# Binding a HECT domain-containing protein from Guillardia theta

A methionine in a proline-rich loop is the landmark of this site on a HECT domain-containing protein from Guillardia theta. The starting design, an 84-residue helical minibinder, gathers side chains from several helices around it. Every structure and binding change described here is computed by modelling the variant, and none is measured.

Target: MLSVFSPEEMQQKLWSDLQWDEIKLEKIVRPGPMWPEDKEQINWLRKEMLAMDMPQRRAFIKFVTASVCMPPEENPIIVHPQVTSRKDMEDWDRKLPTCRTCANYLYLPPYSSHLILQERLGKAIWEEHIAFD

Starting design: SLLLKFLEKILGPAGNANSPKAGELSEEEVMNYLDFLEQLMGDEFSEKDRQFIREAAKSPEGRKKAMKKIRKIMKNFIEELKNQ

That methionine is the target's M34. Beside it, target P36, P81, V83, W92 and P110 form a nonpolar surface, bordered by polar H80, R100, Y105 and Y107. Substitutions are always in the binder, and each design is made from and compared with the working design, the best so far.

## The nonpolar surface around target V83

L40R replaces a leucine in the binder's second helix that rests against target V83. Predicted affinity falls sharply, and the model cannot place the binder reliably. A long, charged side chain probably suits this nonpolar neighbour poorly.

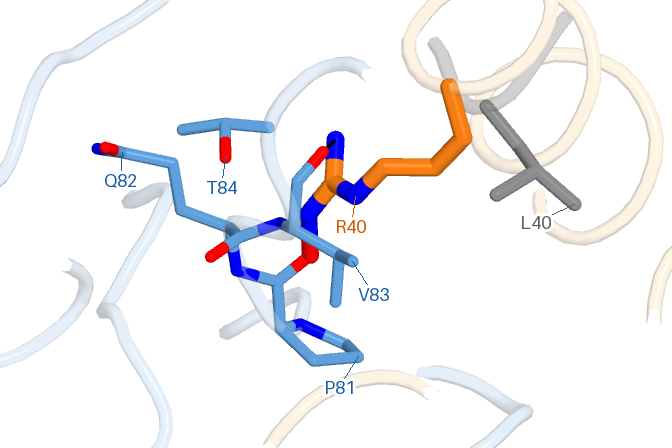
L40R near target P81, Q82, V83 and T84, with the old side chain gray, the new one orange and target residues blue. In every panel, a dashed line is a polar contact in that particular model; only those that persist from model to model count as bonds in the text.

The next design pairs F6E with Q39F. Binder F6, in the first helix, touches target P36, P81, V83, W92 and P110, while Q39 hydrogen-bonds to the backbone of target P81 and touches Q82, V83 and Y107. The pair is predicted to be strongly deleterious, leaving no dependable bound structure. Burying a charge and losing a hydrogen bond could both contribute.

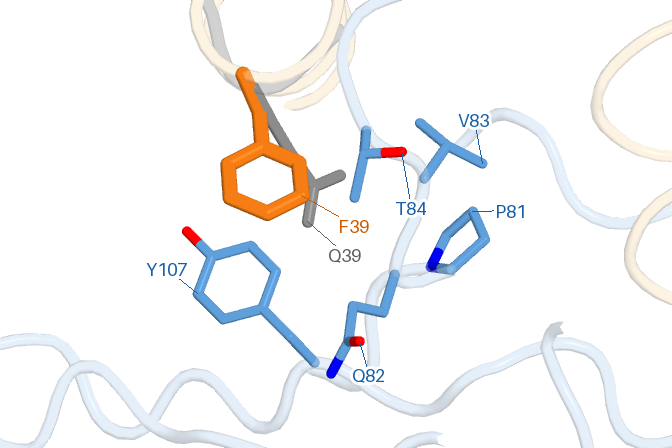
Q39F, laid onto the earlier pose, beside target P81, Q82, V83, T84 and Y107.

F6W enlarges the ring that lies among those same nonpolar target residues. It is predicted to be beneficial and enters the working design. The tryptophan keeps the phenylalanine's partners and also reaches target M34, suggesting that it fills the space better. Binder I10 and L11 gain contacts with target W35 and M34 respectively, and binder D35 hydrogen-bonds to target Y107.

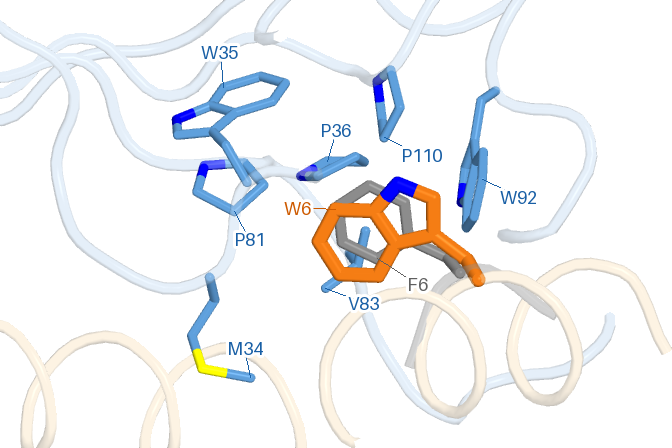
F6W among target M34, W35, P36, P81, V83, W92 and P110.

W6V puts a small, branched side chain in place of the ring spanning target M34 to W92. Predicted affinity drops steeply, and the binder's placement becomes uncertain. Valine is nonpolar but probably far too short to bridge this surface.

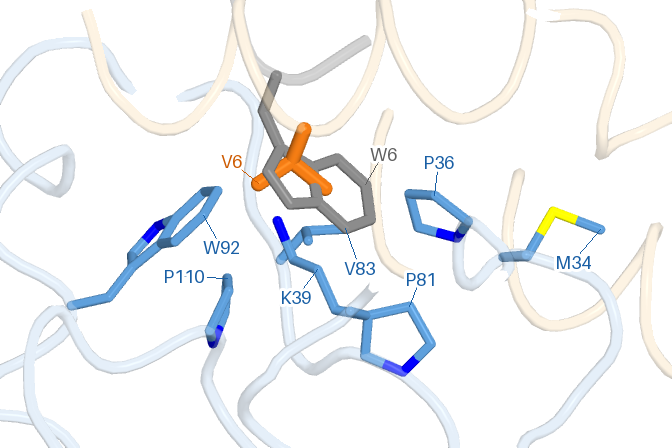
W6V with target M34, P36, K39, P81, V83, W92 and P110.

D35N and L40R come together next. Binder D35 forms a salt bridge with target R100 and meets Y105 and Y107; binder L40 now touches target V83 and T84, with backbone hydrogen bonding to S85. The predicted loss is large, and no reliable complex emerges. Asparagine gives up the charge pairing, but L40R was already very damaging alone, so the effect of D35N is unknown.

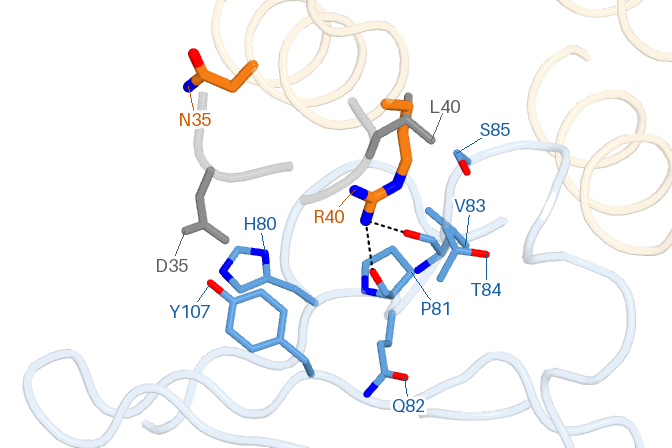
L40R and D35N near target H80, P81, Q82, V83, T84, S85 and Y107.

## Target P81 and its neighbours

Q39F alone removes the binder amide that bonds to the backbone of target P81. It is predicted to be deleterious. The ring still touches target Q82, V83 and Y107 but cannot make that hydrogen bond, a likely cause of the decline. Binder N32 also loses target H80, and binder D35 loses its bond to target Y107.

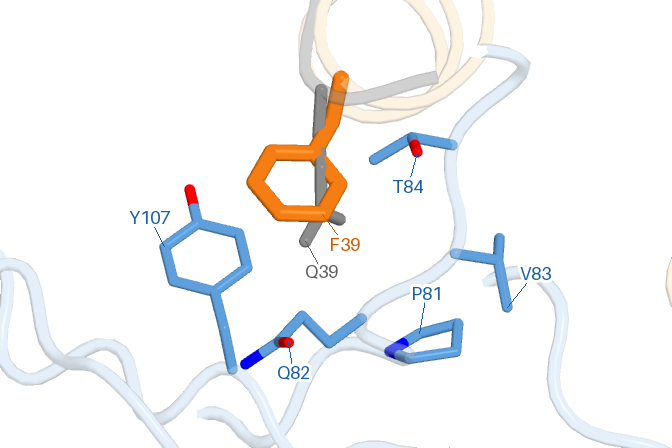
Q39F beside target P81, Q82, V83, T84 and Y107.

L3Q with F36M alters both main helices: binder L3 touches target S85 and W92, and binder F36 lies against target M34, P81 and V83. Predicted affinity falls. The binder shifts, its Q3 meeting target M89 and W92 and its M36 losing target P81. New contacts, including a salt bridge from binder K9 to target D38, apparently do not offset those lost by binder L2, I10 and L11. Neither substitution can be singled out here.

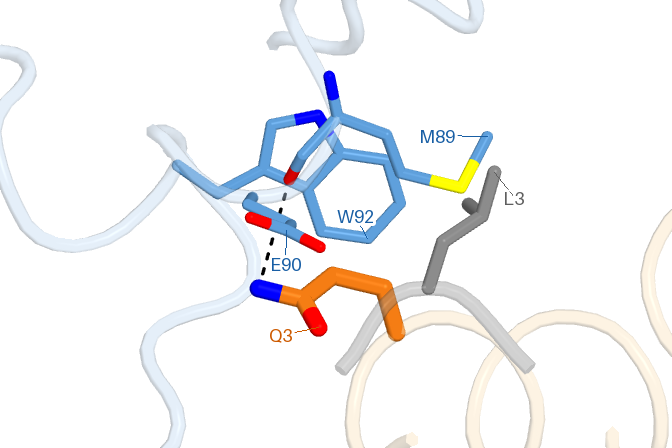
L3Q near target M89, E90 and W92, with the old binder laid onto the new pose.

F36M by itself takes the ring away from target M34, P81 and V83. This is predicted to be severely deleterious, with no trustworthy docking. A flexible methionine probably cannot replace a broad, rigid ring here. The contacts do not explain why the loss is smaller alongside L3Q.

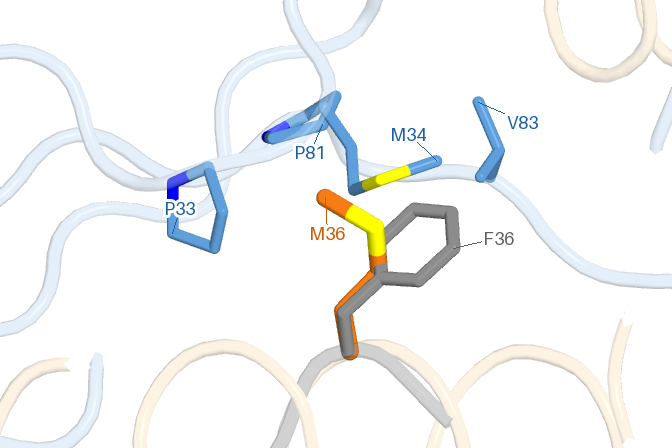
F36M, laid onto the earlier pose, with target P33, M34, P81 and V83.

W6E and N32A replace the binder's central tryptophan and an asparagine that touches target P33 and H80 and hydrogen-bonds to Y105. Predicted affinity plunges, and the model settles on no clear arrangement. Glutamate in the nonpolar position is a plausible cause, although the cost of N32A is not separable.

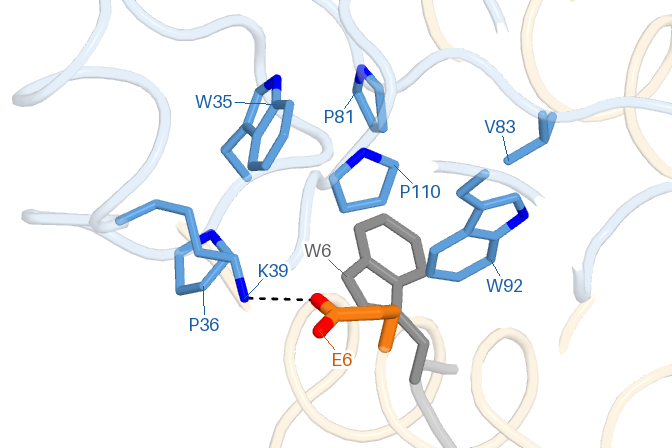
W6E among target W35, P36, K39, P81, V83, W92 and P110.

## The R100 border and the adjoining nonpolar surface

D35W exchanges the binder acid that meets target R100, Y105 and Y107 for a bulky aromatic. The substitution is predicted to be deleterious. The new ring touches only target Y107, and the missing salt bridge and hydrogen bond probably outweigh new polar links from binder K9 to target D38 and binder E28 to target Y105.

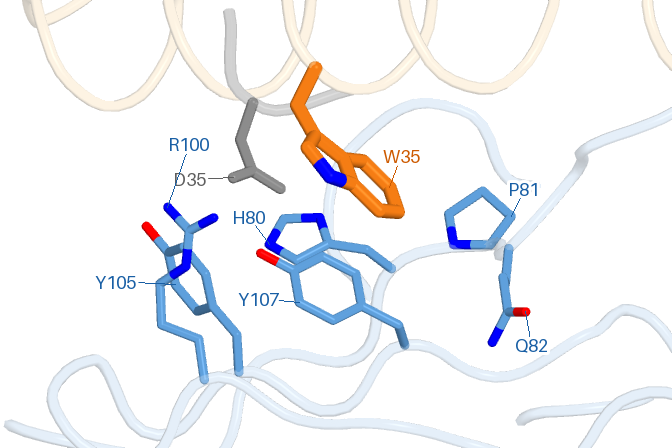
D35W beside target H80, P81, Q82, R100, Y105 and Y107.

W6M offers a long, flexible side chain in place of the ring that reaches target M34, V83 and W92 as well as the prolines. Predicted affinity declines. The binder moves, and the methionine retains only target P36, P81 and P110. As with valine, being nonpolar seems insufficient without the ring's breadth.

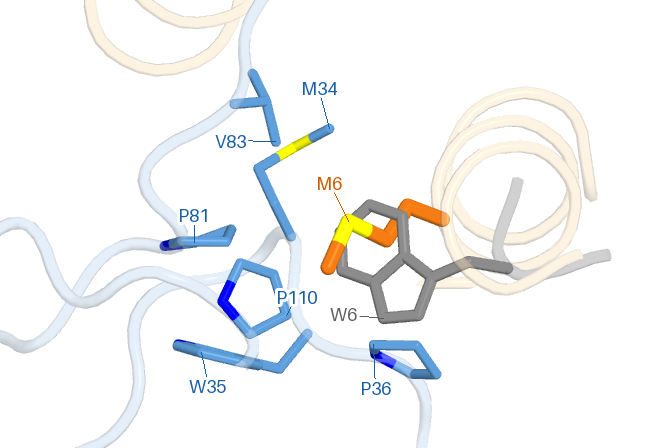
W6M with target M34, W35, P36, P81, V83 and P110, the old binder laid onto the new pose.

D35E lengthens the acid paired with target R100, while K48E reverses a charge in the binder's third helix that has no lasting target contact. Predicted affinity rises, and both substitutions join the working design. Binder E35 keeps the salt bridge and the bond to target Y107 and adds contact with H80, though binder Q39 loses target Q82. E48 stays off the interface. Better reach at position 35 is plausible, but neither change is tested alone.

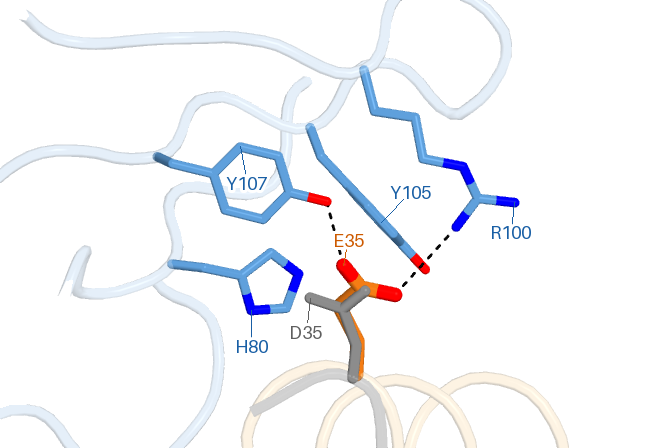
D35E with target H80, R100, Y105 and Y107.

W6M returns in this updated background, again replacing the ring between target M34 and W92. This time the predicted loss is large. Methionine touches target M34, W35 and P81 but misses V83 and W92 once more, which supports the inference that this position needs a broad side chain.

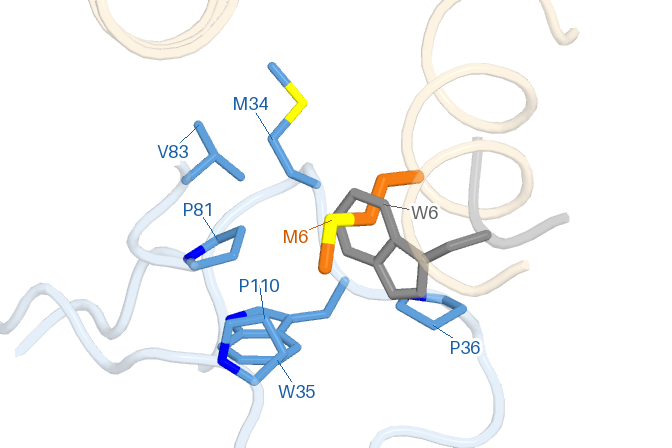
W6M near target M34, W35, P36, P81, V83 and P110, the old binder laid onto the new pose.

## Around target M34 and V83

M74E changes a methionine in the binder's fourth helix that touches target M34. It is predicted to be highly deleterious, and the binding geometry becomes unreliable. A carboxylate is probably costly in the nonpolar cluster around that target methionine.

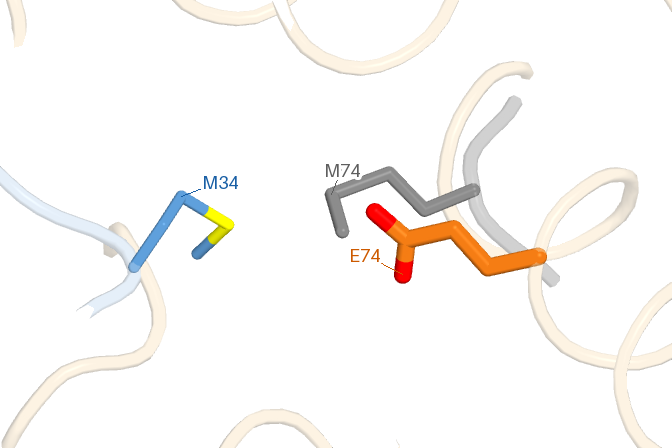
M74E beside target M34.

F36W enlarges the binder ring lying against target M34, P81 and V83. Predicted affinity falls. Tryptophan keeps the first two partners but loses V83. Together with F36M, this suggests that position 36 depends on phenylalanine's particular shape.

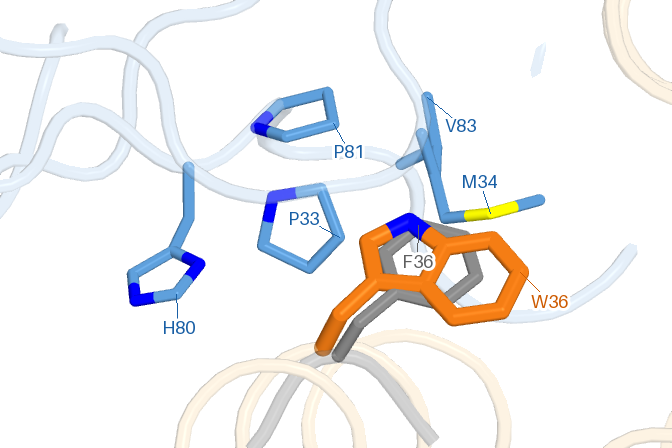
F36W with target P33, M34, H80, P81 and V83.

Q39L replaces a glutamine that, in the working design, touches target Y107 and hydrogen-bonds through its backbone to target T84. Predicted affinity drops markedly. Leucine touches only target V83, and the binder shifts, pulling its W6 off that valine. Both nonpolar replacements at position 39 thus fare worse, perhaps because the amide helps align the helix with this stretch of target.

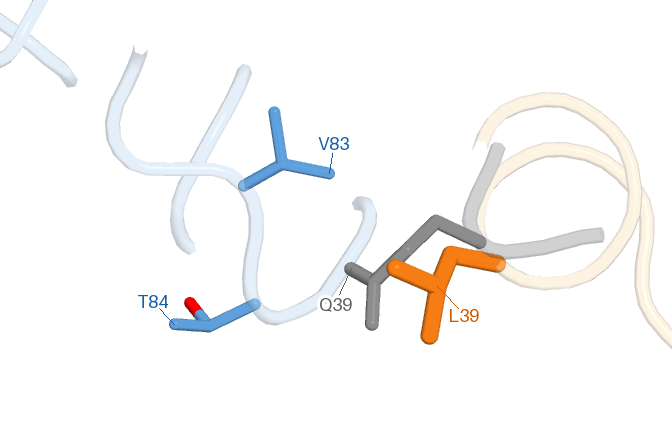
Q39L near target V83 and T84, with the old binder laid onto the new pose.

M74F puts an aromatic ring where the binder's methionine meets target M34. It is predicted to be deleterious. The contact survives, and binder Q39 regains target Q82, so the contacts do not explain the decline. The stiffer ring may fit the cluster less well.

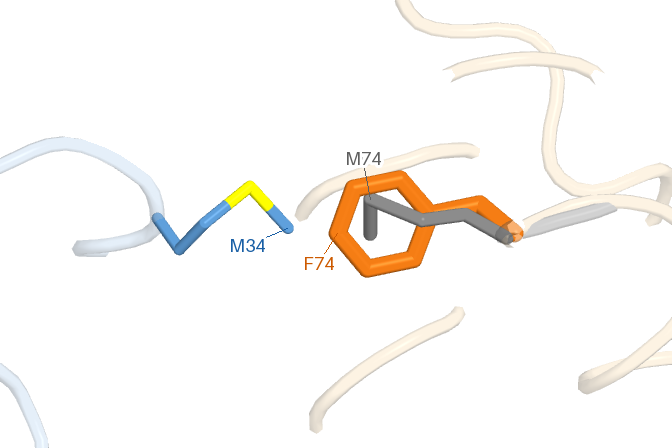
M74F beside target M34.

## The helix carrying target W92

L2W and E44Q alter a binder leucine touching target W92 and a loop glutamate that only grazes target S85. Predicted affinity falls. Binder W2 still meets target W92 and finds no new partner, while Q44 has no persistent contact. Binder L11, E35 and Q39 lose target M34, H80 and Y107 respectively, though Q39 gains V83. Either substitution could be responsible.

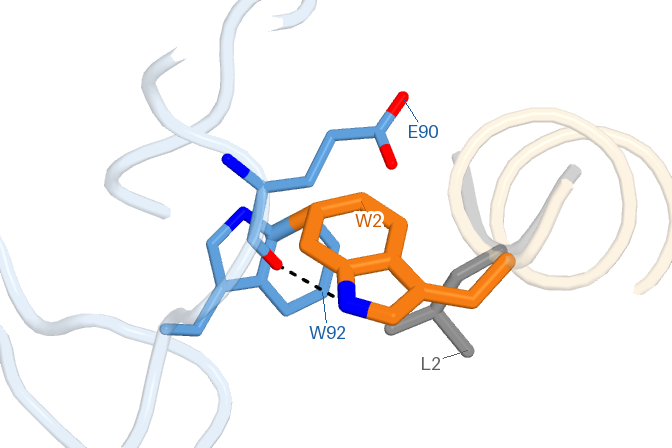
L2W near target E90 and W92.

L3P changes a leucine near the start of the binder's first helix, now touching target V83 and S85. It is predicted to be beneficial and is carried forward. Proline meets target M89 and W92, and binder L7 also reaches target M89. Binder E28 and Q39 gain hydrogen bonds to target Y105 and the V83 backbone, while I10, L11 and E35 each give up a contact. Proline is often tolerated in a helix's first turn, and its compact ring may seat this end better.

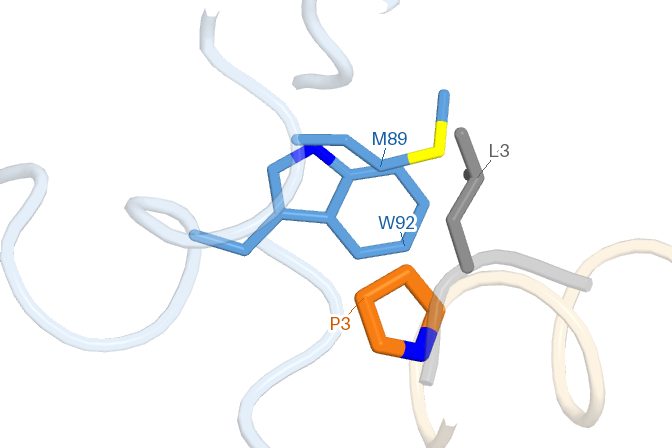
L3P beside target M89 and W92, with the old binder laid onto the new pose.

## The whole interface

The best design overall carries L3P, F6W, D35E and K48E. Its interface is modelled with confidence, and its predicted binding is far better than the starting design's.

Final design: SLPLKWLEKILGPAGNANSPKAGELSEEEVMNYLEFLEQLMGDEFSEEDRQFIREAAKSPEGRKKAMKKIRKIMKNFIEELKNQ

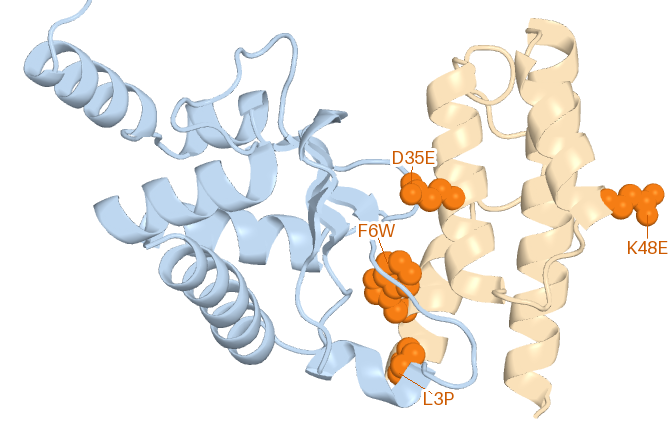
The final complex, target pale blue and binder pale orange, with side chains that differ from the start as orange spheres.

The predictions favor a nonpolar core of closely matched shapes. Binder position 6 does best with tryptophan, spanning target P36, P81, V83, W92 and P110. Position 36 prefers phenylalanine against target M34, P81 and V83, and position 74 prefers methionine beside target M34, which binder I10 and Y33 also enclose. Proline at position 3 suits target M89 and W92.

At the border, the predictions favor an acid at binder position 35 for target R100 and Y107, with glutamate preferred when accompanied by K48E. They also favor glutamine at position 39, which can hydrogen-bond to the target backbone at P81 and V83. Binder E44 and E80 pair with target R86 in the final model, though their individual value is not established.

The changes predicted to be worth avoiding are charges at binder positions 6, 40 and 74, smaller or flexible replacements for the rings at 6 and 36, extra bulk at 36 and 74, and nonpolar side chains at 35 and 39.